User: The target is a DNA-binding protein from Bacteroidales.

Target sequence: MPRRKQLTFKIKDLRCAQYLIAELSQLPQLANFDMTSIEISIKENRPAPKIIKKDIDVLIDRLQRGFSANKHTLTQLNGRYLVTNTHLSKWMRTTPASVNKWIKDGLIKPCQDPHVCFDYFNVDEVTEQLRNQKQ

Starting minibinder: SPPKIVRAELILDGKTTELKIVDNKVVFEVKKGQSQFELNLIDENGTIIRTIAGGAVLRIIIDD

Predicted starting complex, target first:
Amino acid sequence: MPRRKQLTFKIKDLRCAQYLIAELSQLPQLANFDMTSIEISIKENRPAPKIIKKDIDVLIDRLQRGFSANKHTLTQLNGRYLVTNTHLSKWMRTTPASVNKWIKDGLIKPCQDPHVCFDYFNVDEVTEQLRNQKQ
Amino acid sequence: SPPKIVRAELILDGKTTELKIVDNKVVFEVKKGQSQFELNLIDENGTIIRTIAGGAVLRIIIDD
């Protein structure tokens, strides 16, 4: 009668699962490793939303004025101005750390452009994302 | 409240397979050495979510 053993790991994300499967597959002690069952609870796969604790209308006004005043200095790519997280922080008069936290938390999002391999921002999109924080 | 997840898809070896959601969980299996898999969670608005927060459980079965 074959004996079945189970190794169980609680993991933070699927990249950890991919890494563990690849590494454990190389261990000679696990020569009889056959399959991996992965269970994901979707109820708790979304952390609580973060909020921006600053006056949103002030941030939007600063962003719009900063972009309007400085767009003549910006590099354009395919008709789009290259607005970076550094531009956002300077125009909104906040720290780069604050802006980076908002990006990490999903409150501000870079452009989804398959032709560009780096993050840049569209001011109209960021404005709408900030407006959604008021709601 | 965020939109509910209503569908799940496993991408493995270039093939997409729909996974059943049971008690707000999805379970799927991969074989030894199959580490190149992806999971799409699709909400009621059709938005695809690939980031998993809150963790997952990995169970590896070994026949002795």

Reply: All structures and changes in binding discussed here are predictions, not measurements.

User: What does A to S at binder position 56 do?

Reply: Predicted binding is reduced. A56 pairs its backbone with target I11 and rests against it, whereas the mutant has no reliable docking arrangement. A hydroxyl may suit this nonpolar neighbour poorly.

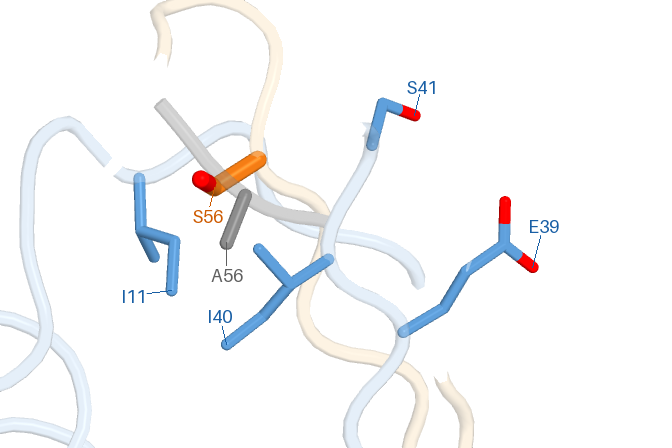
A to S at position 56 near target I11 and E39 to S41, with the old side chain gray, the new one orange and target residues blue. In every panel, a dashed line is a polar contact in that particular model; only those that persist from model to model count as bonds in the text.

User: And K to R at position 4?

Reply: It is predicted to be tolerated, with no gain, so the parent sequence stays. Neither side chain holds a steady target contact from this loop.

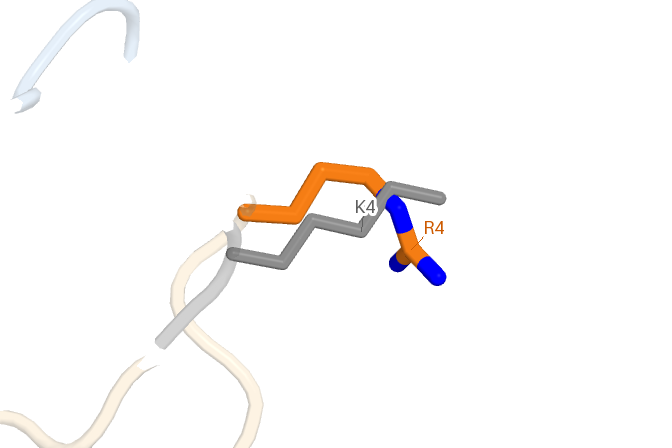
K to R at position 4, with no target residue close enough to draw.

User: What about R to E at position 59?

Reply: This mutant ranks far lower. R59 pairs with the backbone of target S37, touches Q6 and forms a salt bridge with E39. Reversing the charge probably turns that attraction into repulsion, and the binder's placement becomes uncertain.

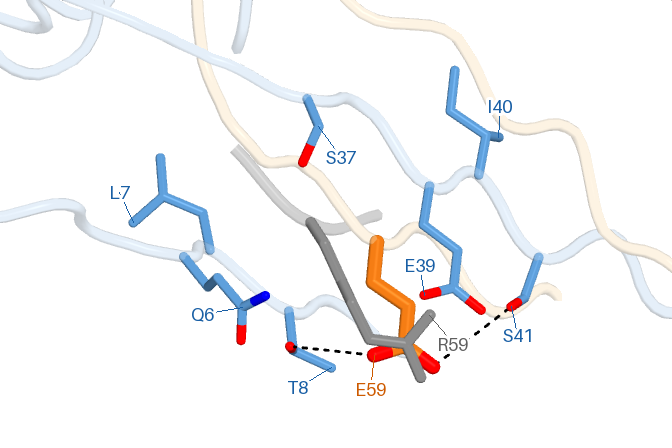
R to E at position 59, with target Q6, S37 and E39.

User: How does A to D at position 53 fare?

Reply: Predicted binding is essentially unchanged, and alanine stays. It only grazes target E44 to P47, while aspartate grazes K12 and P47. Elsewhere, new backbone bonds to target K12 and L14 may offset lost packing on I42.

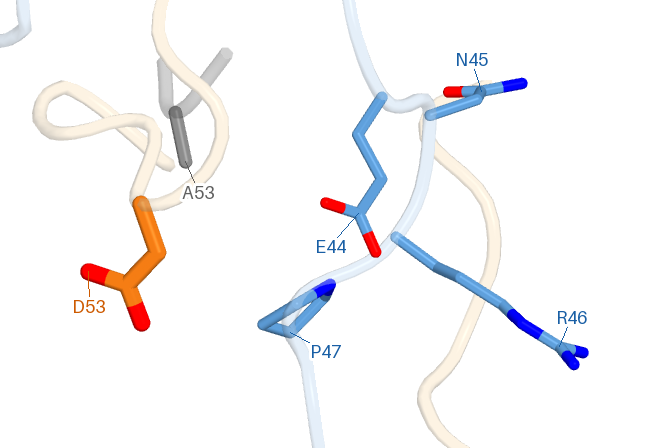
A to D at position 53, beside target E44 to P47.

User: And V to S at position 26?

Reply: It scores below the parent sequence. V26 lies in a strand, backbone-bonded to target I40 and packed against it. The mutant has no dependable pose, perhaps because small, polar serine cannot supply that hydrophobic support.

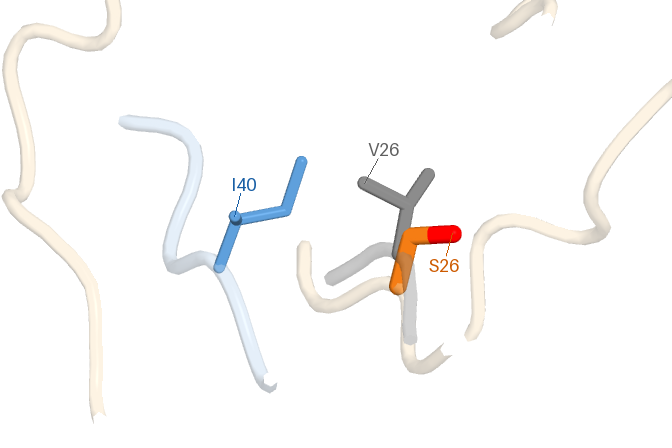
V to S at position 26, beside target I40.

User: What if N to M at position 24, I to W at position 52, L to Y at position 58 and D to L at position 63 come together?

Reply: The combination ranks lower, and its docking is unresolved. In the parent sequence, N24 bonds to target I42, I52 touches target L14 and I40, and D63 forms a salt bridge with target R4. L58 nestles among target F9, I11, L20 and I21, where tyrosine might be crowded, but no single mutation can be blamed.

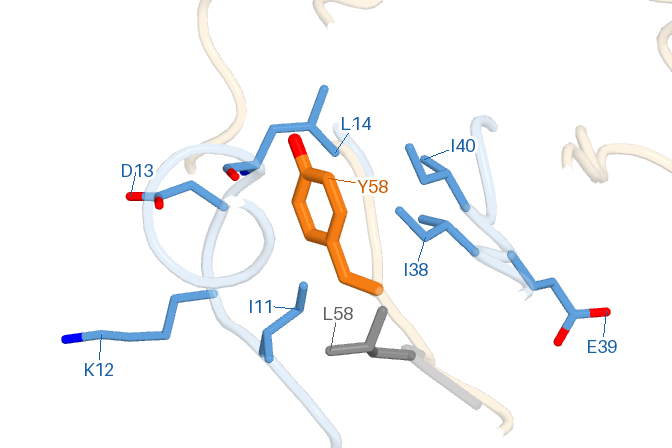
L to Y at position 58, overlaid on the earlier pose, with target I11, L14, I38 and I40.

User: What does I to L at position 52 do?

Reply: Predicted binding is improved, and this becomes the parent sequence. The loop residue gives up packing against target L14 and I40 and only brushes I42, R46 and P47, while binder V30 gains contact with target I38. These contacts do not clearly explain the gain.

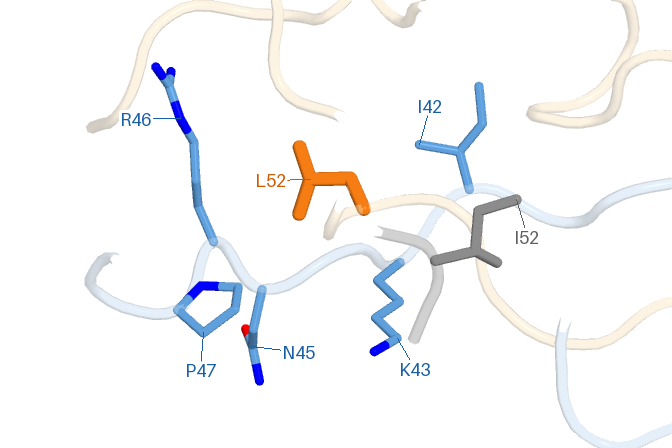
I to L at position 52, with the old binder overlaid on the new pose near target I42, R46 and P47.

User: And N to L at position 24?

Reply: It is predicted to be severely damaging. N24 touches target I42 and bonds to its backbone, but the mutant cannot be placed reliably. Asparagine may support a loop shape that leucine disfavors.

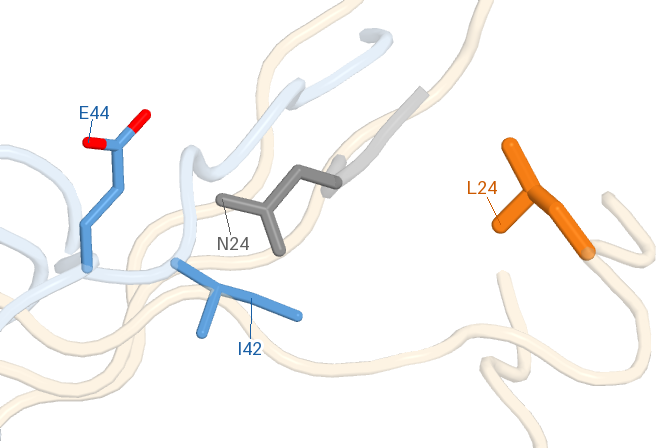
N to L at position 24, overlaid on the earlier pose, with target I42 and E44.

User: How about I to F at position 62?

Reply: This ranks higher and is carried forward. Both residues bond to the backbone of target K5 and touch L30 and F33, but phenylalanine also packs against K5, L7 and M35. The ring probably fills this largely hydrophobic patch better.

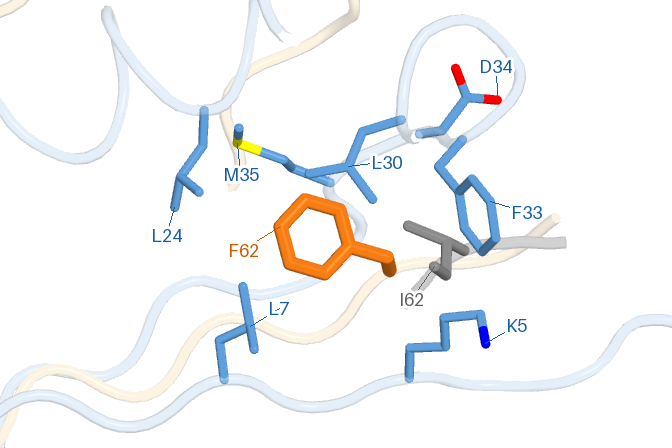
I to F at position 62, among target K5, L7, L30, F33 and M35.

User: And G to P at position 54?

Reply: Predicted binding is reduced. Glycine skims target K43 and E44, proline makes no lasting contact, and binder I5 loses its bond to target N45. Proline's rigidity may distort the loop.

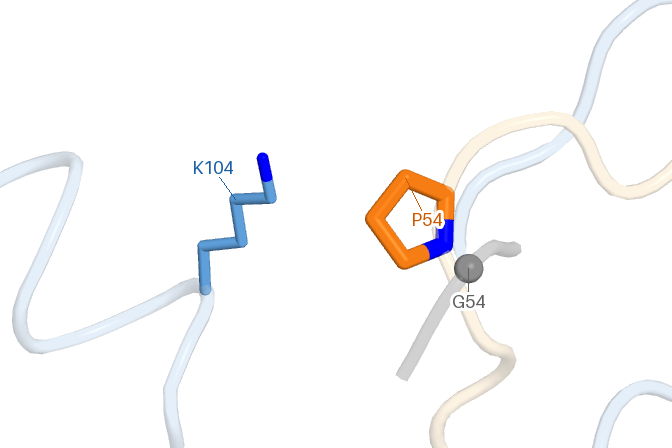
G to P at position 54, with the old binder overlaid on the new pose near target K104.

User: What happens with I to Y at position 60?

Reply: The mutant scores far below the parent sequence. Isoleucine touches target M35, whereas tyrosine reaches F9, L24, F33 and T36 and hydrogen-bonds to the L20 backbone. Pairing with target L7 survives, but the binder shifts, suggesting that the ring fits only by disturbing the wider interface.

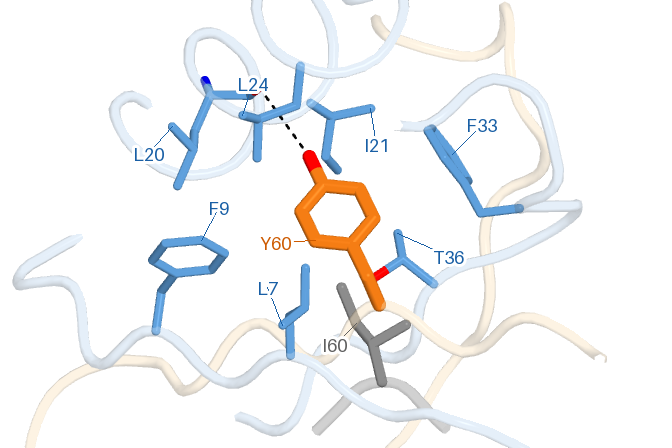
I to Y at position 60, among target F9, L20, L24, F33 and T36.

User: And A to I at position 53?

Reply: It ranks about level and is not kept. In the current parent sequence, alanine touches target R46 and bonds to its backbone. Isoleucine instead lies against target A48 and P49, apparently an even trade.

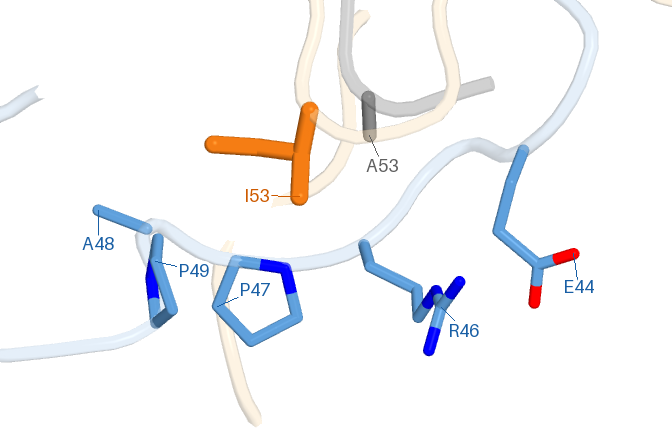
A to I at position 53, near target R46, A48 and P49.

User: What about combining L to I at position 52, A to D at position 53, V to P at position 57 and I to E at position 61?

Reply: Predicted binding is greatly reduced, and no trustworthy pose emerges. Beforehand, L52 and A53 touch target I42 and R46 respectively, V57 pairs with target S41, and I61 with target T36 and S37. Proline lacks an amide hydrogen and could break this strand pairing, though its effect is not isolated.

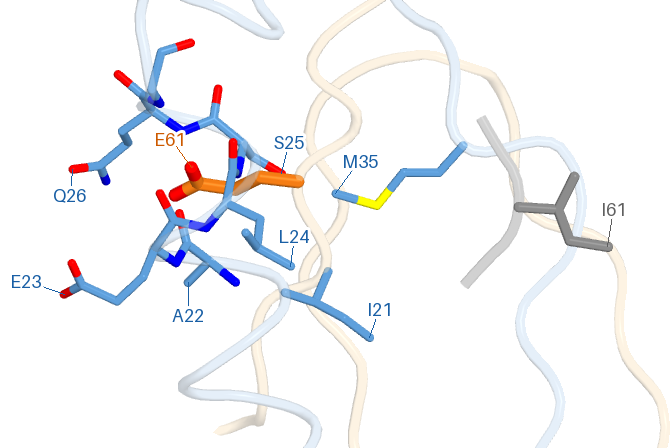
I to E at position 61, overlaid on the earlier pose, with target I21 to L27 and M35.

User: How does I to L at position 60 do?

Reply: It is predicted to be tolerated without benefit, so isoleucine stays. Leucine keeps the bond to target L7 and contact with M35, adding F9, I21 and I38. An aliphatic side chain of the same size seems to fit equally well.

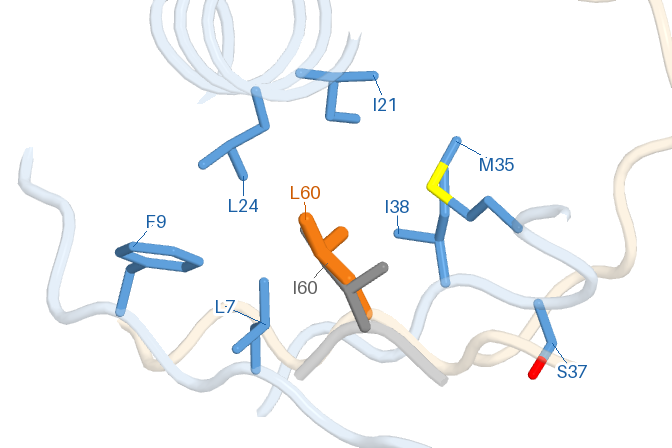
I to L at position 60, among target L7, F9, I21, M35 and I38.

User: And L to I at position 52, G to E at position 54, A to K at position 56 and F to I at position 62 together?

Reply: This mutant ranks far lower, with no settled docking. It undoes both earlier gains, including the ring against target L30 and F33. It also puts charges in the loop near target E44 and the strand beside target I11. Any of these could contribute.

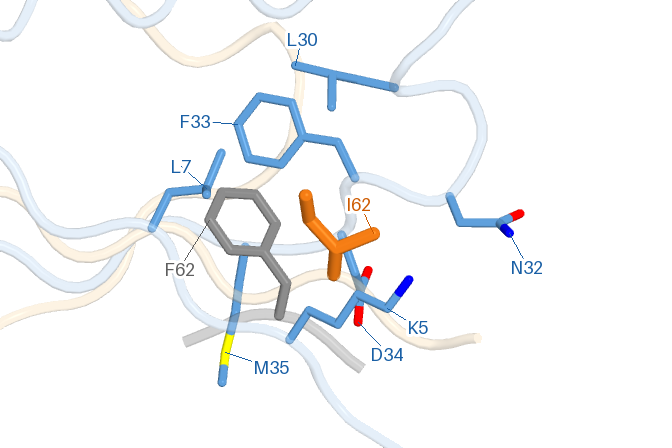
F to I at position 62, with target K5, L7, L30, F33 and M35.

User: What about K to R at position 4, V to I at position 30, A to D at position 53 and D to Y at position 63?

Reply: Predicted binding is greatly improved, making this the parent sequence. Binder R4 lies along target R46 to A48, where lysine only grazed N45. I30 keeps valine's contact with target I38 and adds packing and a backbone bond to T36. D53 loses the bond to target R46 and merely brushes K12. Y63 gives up the salt bridge to target R4 but still rests against it, adding M35 and S37.

The mutations at positions 4 and 53 are neutral alone in the starting design, which points toward 30 or 63, but the credit cannot be assigned.

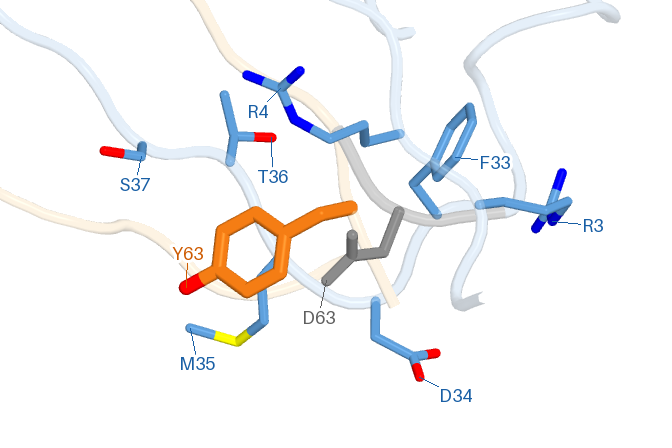
D to Y at position 63, with target R4, D34, M35 and S37.

User: And F to I at position 62 on its own?

Reply: It scores far below the parent sequence. The backbone bond to target K5 remains, but of the ring's partners, target L24, L30, F33 and T36, isoleucine reaches only F33. It probably leaves the pocket underfilled.

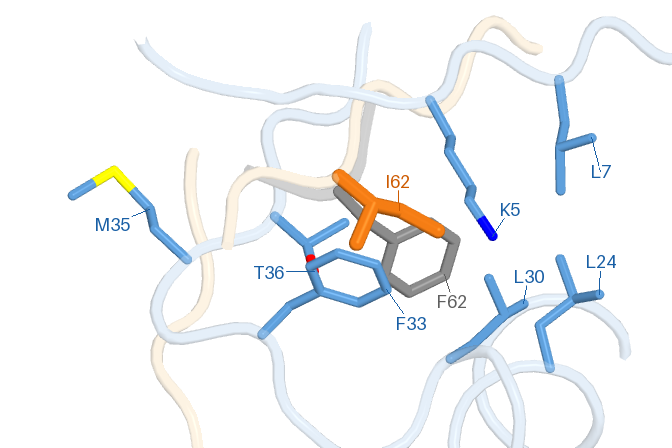
F to I at position 62, among target L24, L30, F33 and T36.

User: Which design is best overall, and what does this target want?

Reply: The best carries R4, I30, L52, D53, F62 and Y63. It ranks far higher than the start, with a confidently predicted interface.

Its sequence: SPPRIVRAELILDGKTTELKIVDNKVVFEIKKGQSQFELNLIDENGTIIRTLDGGAVLRIIFYD

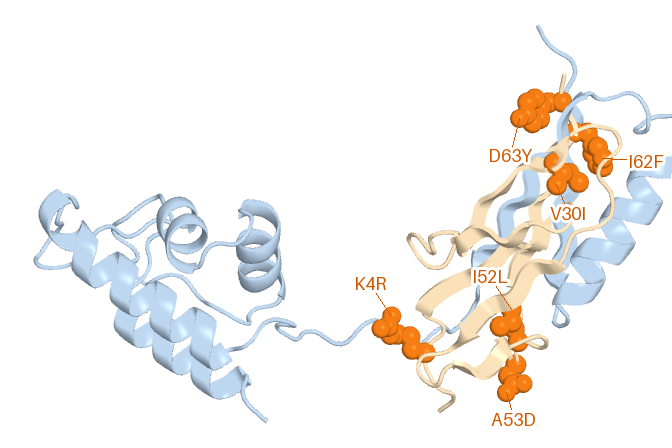
The whole final complex, with the target pale blue, the binder pale orange and side chains that differ from the start as orange spheres.

The predictions favor an interface built on backbone pairing. Binder residues 56 to 63 run between two target strands, K5 to I11 and D34 to S41, while binder residues 24 to 30 pair along target T36 to I42.

On the binder, they favor phenylalanine at 62 for the hydrophobic pocket, isoleucine or leucine at 60, arginine at 59, alanine at 56 and valine at 26. In the loops, they prefer asparagine at 24, leucine at 52 and glycine at 54, while positions 4 and 53 are permissive. The support for L58, I30 and Y63 comes only from their contacts and from combined mutants.

They disfavor serine at 26 or 56, glutamate at 59, leucine at 24, proline at 54, isoleucine at 62 and tyrosine at 60, where extra contacts come with a shifted pose and much weaker predicted binding.